# Side-chain swaps in a nanobody against a HicB family antitoxin

This site on a bacterial HicB family antitoxin, from a type II toxin-antitoxin system, poses a mixed chemical problem. Its strands present aromatic rings beside a glutamate, while its loops offer prolines, lysine and backbone hydrogen-bonding groups. All structures and outcomes below came from computational prediction and may differ from real binding.

Target sequence: MKYEKFLVVIEKGPKNFCAYSPDLPGVFTTGKTREETERNMLEALQLHVDGMKADGDKIPRPESSALTMMVEVPTKTEAKKRLEKDKVKPNSWPKLSSRALTSR

Starting nanobody: QVQLQESGGGLVQAGGSLRLSCAASGIAFIGSDIAWYRQTPGKQRERIAIIHRNGRISYVDSVKGRFTISRDDAKNTMYLQMNSLIPEDTAVYYCNLFGLYDGWWQLFWGRGTQVTVSS

Computed backbone of the complex, before any changes:
Amino acid sequence: MKYEKFLVVIEKGPKNFCAYSPDLPGVFTTGKTREETERNMLEALQLHVDGMKADGDKIPRPESSALTMMVEVPTKTEAKKRLEKDKVKPNSWPKLSSRALTSR
Amino acid sequence: QVQLQESGGGLVQAGGSLRLSCAASGIAFIGSDIAWYRQTPGKQRERIAIIHRNGRISYVDSVKGRFTISRDDAKNTMYLQMNSLIPEDTAVYYCNLFGLYDGWWQLFWGRGTQVTVSS
Repeated sequence: MKYEKFLVVIEKGPKNFCAYSPDLPGVFTTGKTREETERNMLEALQLHVDGMKADGDKIPRPESSALTMMVEVPTKTEAKKRLEKDKVKPNSWPKLSSRALTSR
Repeated sequence: QVQLQESGGGLVQAGGSLRLSCAASGIAFIGSDIAWYRQTPGKQRERIAIIHRNGRISYVDSVKGRFTISRDDAKNTMYLQMNSLIPEDTAVYYCNLFGLYDGWWQLFWGRGTQVTVSS
């Protein structure tokens, strides 16, 4: 028995939730709760994959990944202070100068 | 109320080109996932091209390099440029939108437009 892992993203809307997968664009579901949406998404994914296999279609390789990052959310005052320091201190990055100046 | 209206379908010779349009009213393409599907009789409707709301575009392998999905947000219209058409592309093509409407995530479909590719 072969399984594939698909990344699922759940988004909260004003009145319900939705789910989708970056690995299988076009598979969507909704639900009134996060838990219902998860169950509905598994069902939708399974139905879609079953249909692809029945039609002889290739299952896309799951290539997406996700992580969460902690980012400090400063006050307006703190943000302004940080921006003032960054404008004045480009030379305060000597250990990152080659990478930071060319990042992006 | 939301309406999706496809146009541009028809009969075309193999090797030819065709451009489909889908105009939306009652909901904006901005902030929505928008897609083209197609269906032949007796088969499941298949998604062939999608623009995700973050701007990512995806195609199924059978149309990559031949079909191009695009959108014009000012006209609230999506397009499918179909080049190098083959008889296997014969199908009813549907416009699809997934987005927020009246606070609800909802899925909307157009009525479909027939594309027929003759050999």

Numbering is sequential along each chain, without an antibody scheme. Every swap was in the nanobody, and each variant was compared with the parent, the best design at that point.

## S58R

Ser58, in CDR2, only grazed target Pro25. The arginine variant scored below the parent and was discarded. It had no reliable docked structure, leaving the cause unclear.

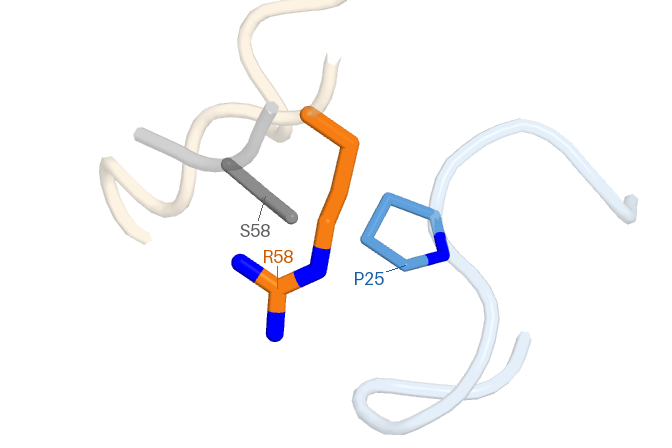
S58R near Pro25, with the old side chain gray, the new one orange and target residues blue. In every panel, a dashed line is a polar contact in that particular model; the text follows the consensus of the predictions, so the two can differ.

## D33W, S58R, L100M and G103D

In CDR1, Asp33 lay against target Phe28, while Ser58 grazed Pro25. In CDR3, Leu100 touched target Pro14 and Gly103 made a backbone hydrogen bond with Lys15. The four swaps together were predicted to improve binding, giving a new parent.

Trp33 contacted target Tyr20 and Phe28 and hydrogen-bonded to the Pro25 backbone. Arg58 rested on Pro25, and Met100 on Pro14. Asp103 kept the backbone bond and added packing against Pro14 and Lys15, although nanobody Asp102 lost its bonds to Lys15. A large ring plausibly suited the aromatic patch better than a carboxylate, but this variant could not apportion credit.

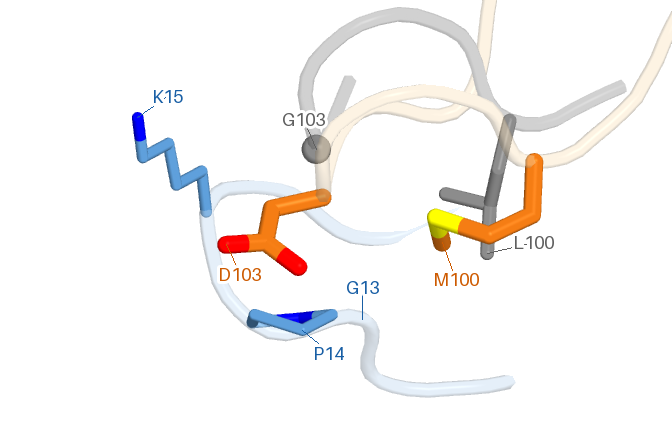
G103D and L100M beside target Gly13, Pro14 and Lys15.

## R56E

Arg56, in CDR2, formed salt bridges with target Asp23 and Glu63 and a hydrogen bond to the Pro22 backbone. Reversing its charge gave a poorer predicted binder. Glu56 merely touched Pro25, and nanobody His52 and Asn54 lost their bonds to the target backbone. The two acidic target residues probably disfavored another negative charge.

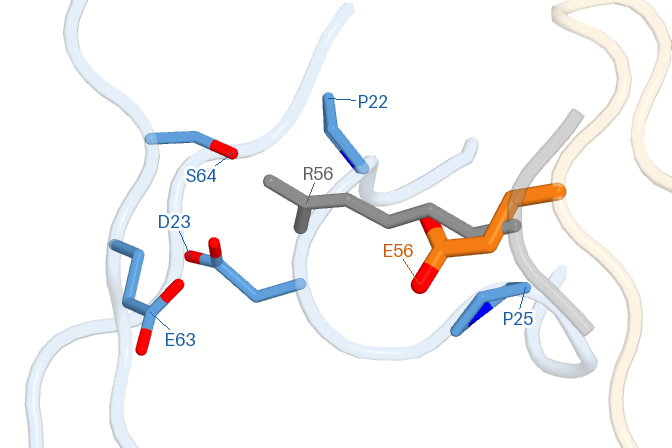
R56E with target Pro22, Asp23, Pro25, Glu63 and Ser64.

## F29L, W33D, R58S and D103G

Phe29, in CDR1, had no stable contact. The other swaps restored starting residues, removing Trp33 from target Tyr20 and Phe28, Arg58 from Pro25, and Asp103 from Pro14 and Lys15. This variant scored below the parent.

Neither Leu29 nor Asp33 engaged the target steadily. Ser58 still touched Pro25, and Gly103 retained only the backbone bond. Nanobody Asp102 regained its bonds to Lys15, which apparently did not offset the lost packing and several lost CDR2 bonds.

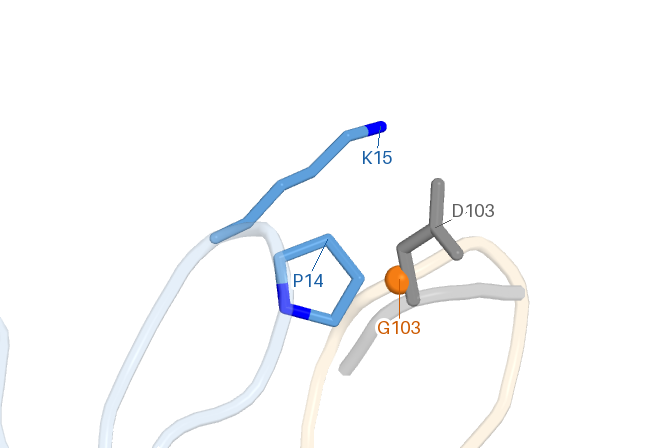
D103G beside target Pro14 and Lys15.

## F98Y, D102S and L107F

In CDR3, Phe98 sat against target Cys18, Phe28 and Thr30, Asp102 brushed Lys15, and Leu107 touched Phe28. The combination was predicted to be severely damaging. No dependable complex emerged. An added hydroxyl and a bulkier neighbor may have crowded the surface around Phe28.

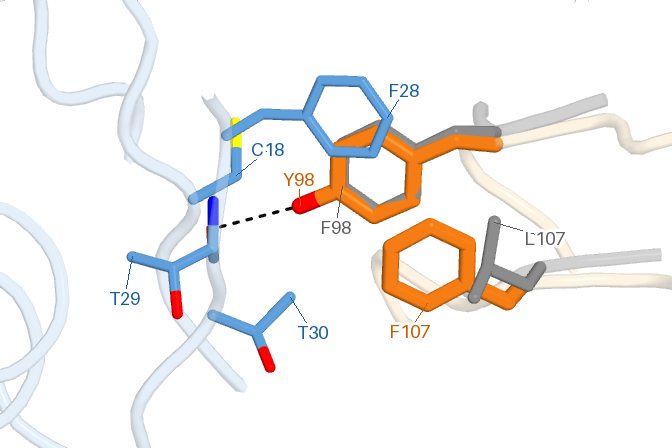
F98Y and L107F with target Cys18, Phe28, Thr29 and Thr30.

## I30G, I50D and W104E

Ile30, in CDR1, made no lasting contact. Ile50, in CDR2, covered target Pro25 and Gly26, and Trp104, in CDR3, lay along Lys15, Asn16 and Lys32. The variant scored above the parent and replaced it.

Gly30 remained uninvolved, Asp50 only skimmed Pro25, and Glu104 still contacted Lys15 and Asn16. Nanobody Arg58 and Asp102 gained hydrogen bonds involving the backbone, with target Pro22 and Lys15 respectively. An acid may have suited the lysine-bearing loop, although Glu104 showed no salt bridge and was not tested alone.

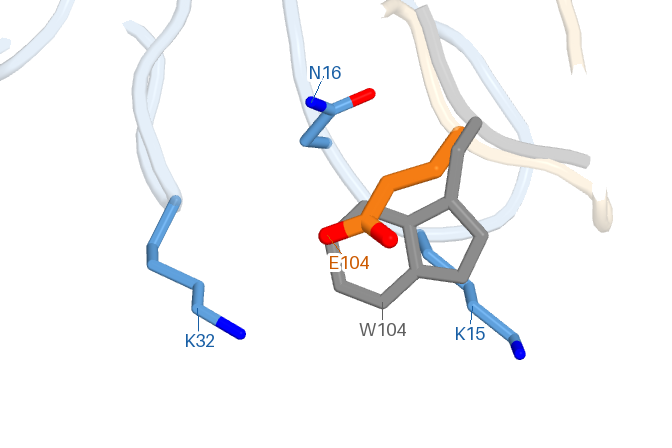
W104E near target Lys15, Asn16 and Lys32.

## D50Y, R53H and D102R

Asp50 skimmed target Pro25. Arg53, in CDR2, formed a salt bridge with Glu11 and a hydrogen bond with Tyr20, while Asp102 paired with Lys15. These swaps were predicted to impair binding greatly, and the model could not place the nanobody with confidence. Histidine probably lacked arginine's reach and charge, and Arg102 may have repelled Lys15.

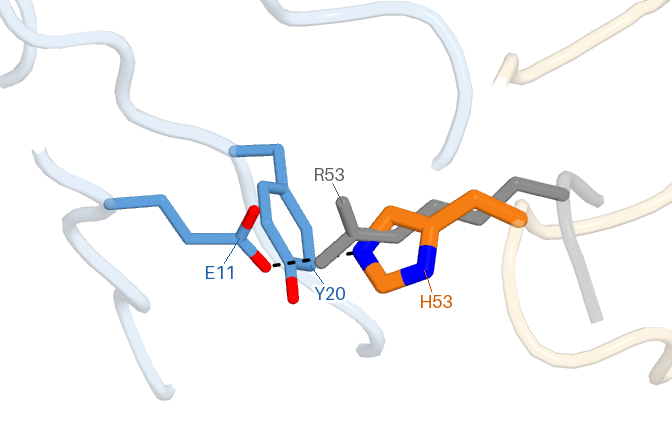
R53H with target Glu11 and Tyr20.

## R58P, F98V, D103Y and L107T

Arg58 engaged target Pro22 and Pro25, Phe98 covered Cys18, Phe28 and Thr30, Asp103 adjoined Pro14 and Lys15, and Leu107 grazed Phe28. The result was a much poorer predicted binder with no reliable placement. Valine offered less packing surface than phenylalanine, and proline could have distorted CDR2, but neither effect was isolated.

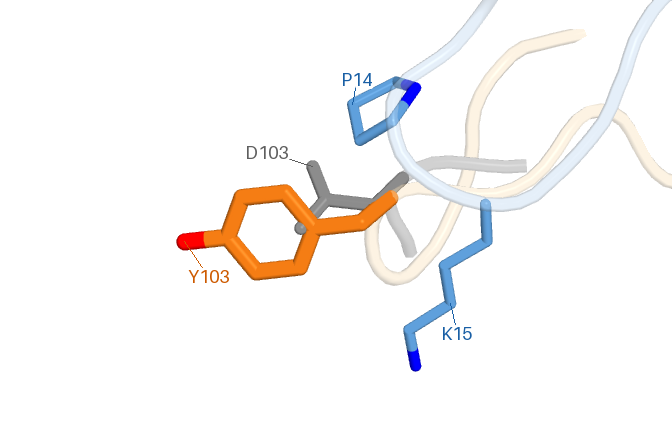
D103Y beside target Pro14 and Lys15.

## R53Q, R58K, D103M and L107V

Arg53 bonded to target Glu11 and Tyr20, and Arg58 to the Pro22 backbone. Asp103 lay against Pro14 and Lys15, and Leu107 brushed Phe28. The variant scored far below the parent.

Gln53 and Lys58 hardly reached their former partners, whereas Met103 preserved the contacts at its position and Val107 packed against Phe28. Losing the polar bonds of both arginines was a likely cause.

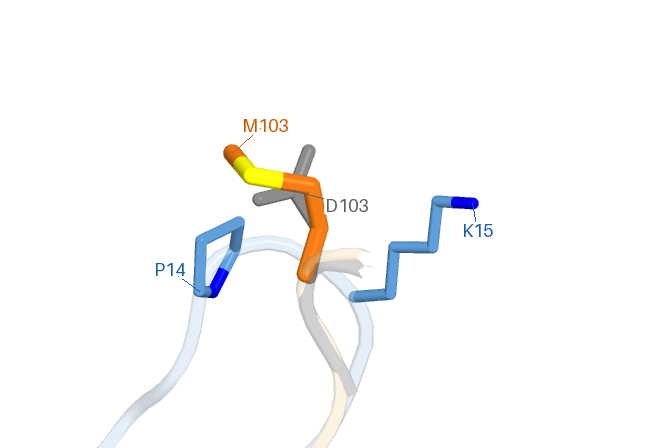
D103M beside target Pro14 and Lys15.

## R53I, F98Y and E104L

These swaps removed Arg53 from target Glu11 and Tyr20, Phe98 from Cys18, Phe28 and Thr30, and Glu104 from Lys15 and Asn16. Together they were predicted to be highly damaging, and the docking was uncertain. Isoleucine could form neither of arginine's side-chain bonds, though the other swaps may also have contributed.

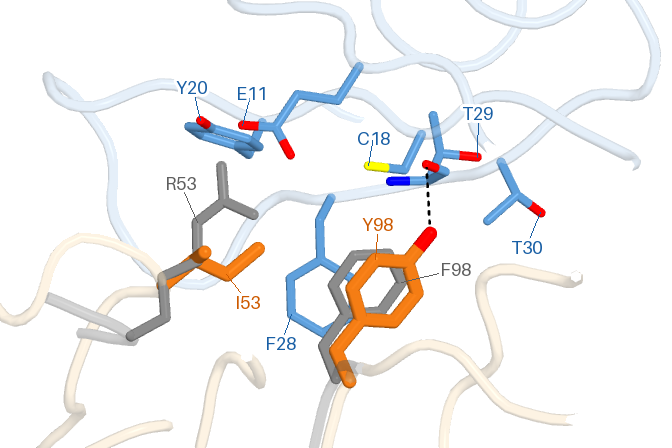
F98Y and R53I with target Glu11, Cys18, Tyr20, Phe28, Thr29 and Thr30.

## R53Y, D103Y and W105K

Arg53 held target Glu11 and Tyr20, and Asp103 touched Pro14 and Lys15. Trp105, in CDR3, spanned Asn16, Phe17 and Cys18, with a backbone hydrogen bond to Asn16. Predicted binding was sharply impaired, and no trustworthy arrangement was found. The variant gave up both a charge pair and a broad ring, either of which might have mattered.

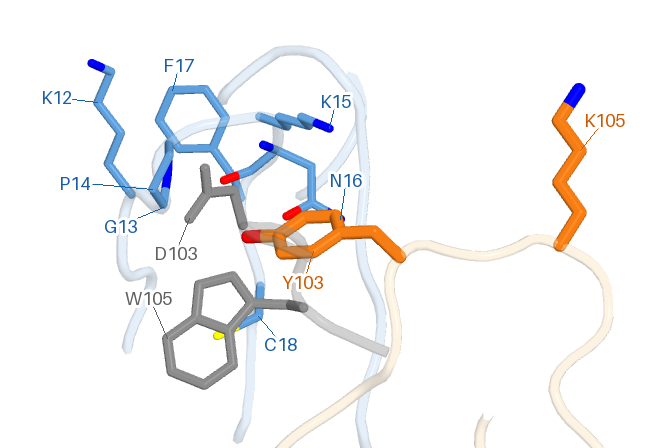
W105K and D103Y, laid onto the parent's pose, with target Lys12 through Cys18.

## W33F, F98E and E104K

Trp33 contacted target Tyr20 and Phe28, Phe98 contacted Cys18, Phe28 and Thr30, and Glu104 contacted Lys15 and Asn16. This was a far poorer predicted binder.

Phe33 and Lys104 kept the same partners, but Glu98 reached only Phe28. A carboxylate on this largely nonpolar patch was probably costly, and Lys104 also brought positive charge near target Lys15.

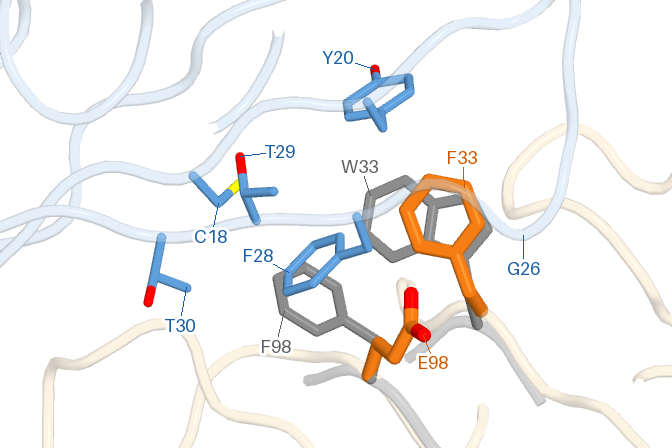
F98E and W33F with target Cys18, Tyr20, Gly26, Phe28, Thr29 and Thr30.

## I57T

Ile57, in CDR2, had no steady partner on the target. Threonine was predicted to be tolerated, scoring about level with the parent, which was retained. Thr57 likewise made no stable contact. Neighboring Arg58 lost its bond to target Pro22, suggesting that this bond mattered little by itself.

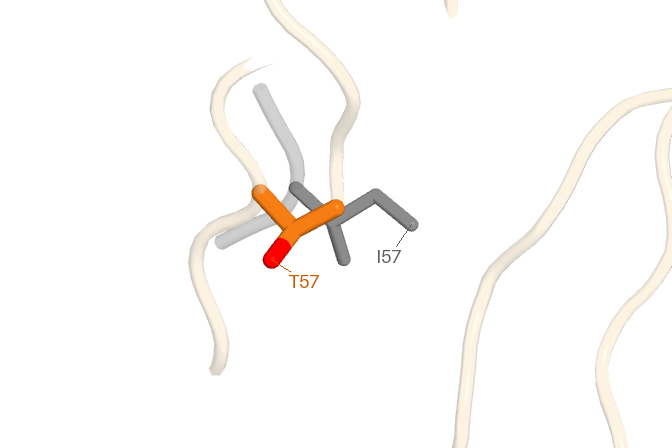
I57T, with no target residue close enough to be drawn.

## F98I

Phe98 lay across target Cys18, Phe28 and Thr30. With this single swap, the variant scored far below the parent. Ile98 touched only Phe28, and nanobody Arg53 lost its hydrogen bond to Tyr20. Hydrophobicity alone seemed insufficient: the flat phenyl ring probably spanned a surface that a shorter, branched chain could not.

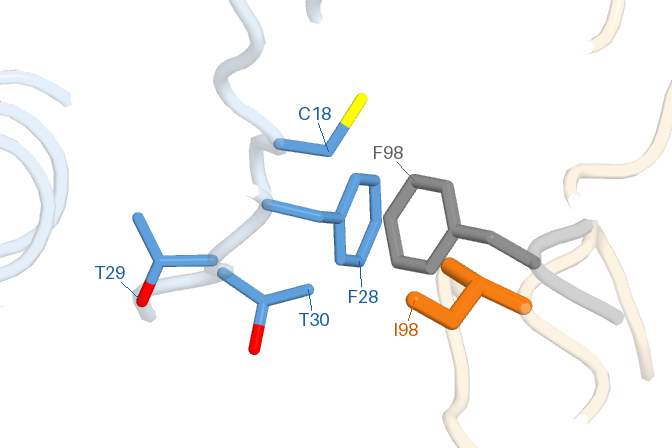
F98I with target Cys18, Phe28, Thr29 and Thr30.

## D102V

Asp102 made a salt bridge and a backbone hydrogen bond with target Lys15. Valine left predicted binding essentially unchanged and was not adopted. Val102 only brushed the lysine, so those bonds apparently added little, perhaps because water competed for them.

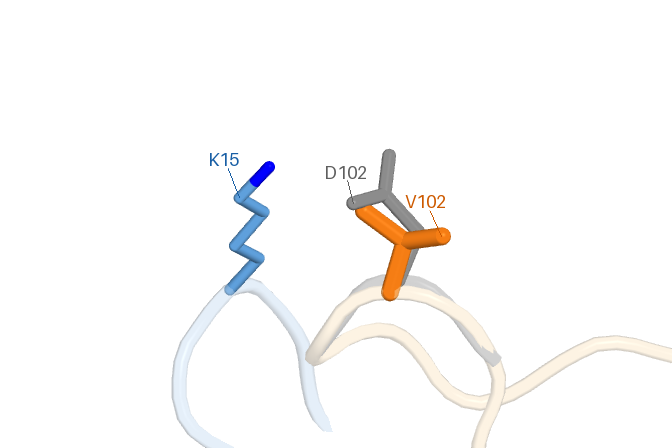
D102V beside target Lys15.

## W33D

Trp33 rested on target Tyr20 and Phe28. Returning it alone to aspartate was predicted to impair binding. Asp33 had no persistent contact, and the bond from nanobody Arg53 to Tyr20 disappeared. This isolated a contribution from tryptophan, most likely its coverage of the two rings.

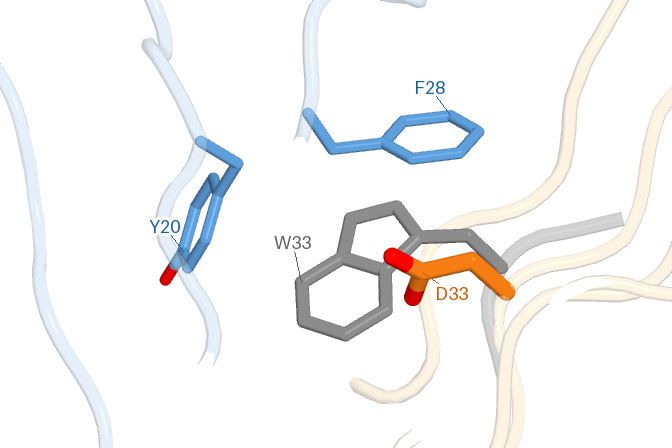
W33D with target Tyr20 and Phe28.

## H52T

His52, in CDR2, no longer contacted the target consistently in this parent. Threonine was predicted to be advantageous and was kept. Thr52 made no steady contact either, so the contacts did not explain the gain.

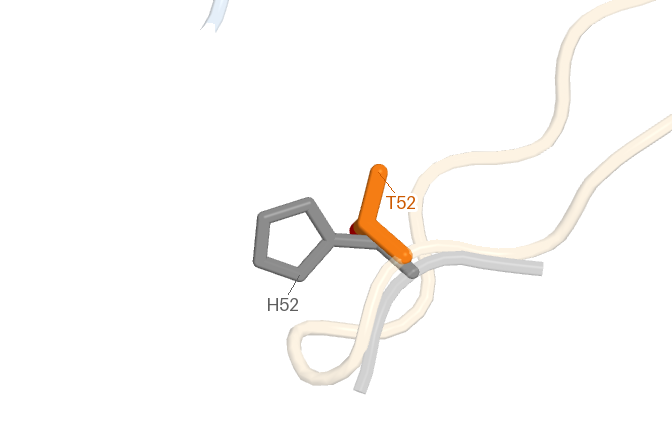
H52T, with no target residue near enough to be shown.

## The final design and the site's preferences

The H52T variant was the best overall, carrying I30G, D33W, I50D, H52T, S58R, L100M, G103D and W104E. It scored far above the starting nanobody, with moderate confidence in its predicted interface.

Final nanobody: QVQLQESGGGLVQAGGSLRLSCAASGIAFGGSWIAWYRQTPGKQRERIADITRNGRIRYVDSVKGRFTISRDDAKNTMYLQMNSLIPEDTAVYYCNLFGMYDDEWQLFWGRGTQVTVSS

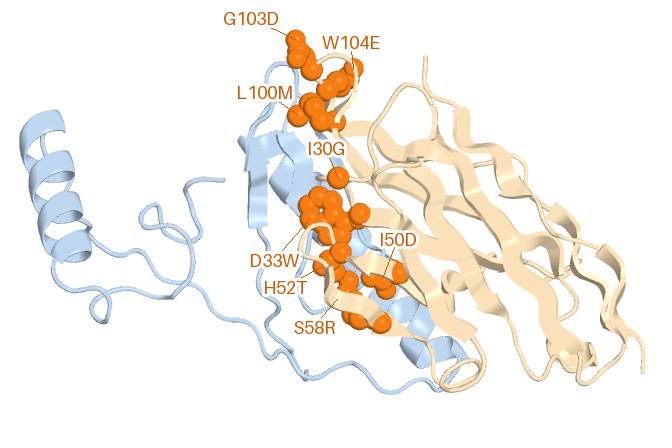
The final complex, with the target pale blue, the nanobody pale orange and side chains that differ from the start as orange spheres.

The predictions favored an aromatic core: nanobody Phe98 across target Cys18, Phe28 and Thr30, and Trp33 over Tyr20 and Phe28. Single swaps supported both. They also favored arginine at position 53, facing target Glu11 and Tyr20, and tryptophan at 105, along Asn16 to Cys18, although these were replaced only alongside other swaps.

Around that core, the favored design placed Arg58 by target Pro25, a swap that succeeded only in combination, and Met100, Asp103 and Glu104 along the Pro14 to Asn16 loop. Position 102 did not need its salt bridge. The predictions argued against shrinking the ring at 98, placing an acid at 33 or 56, and giving up the positive charge at 53.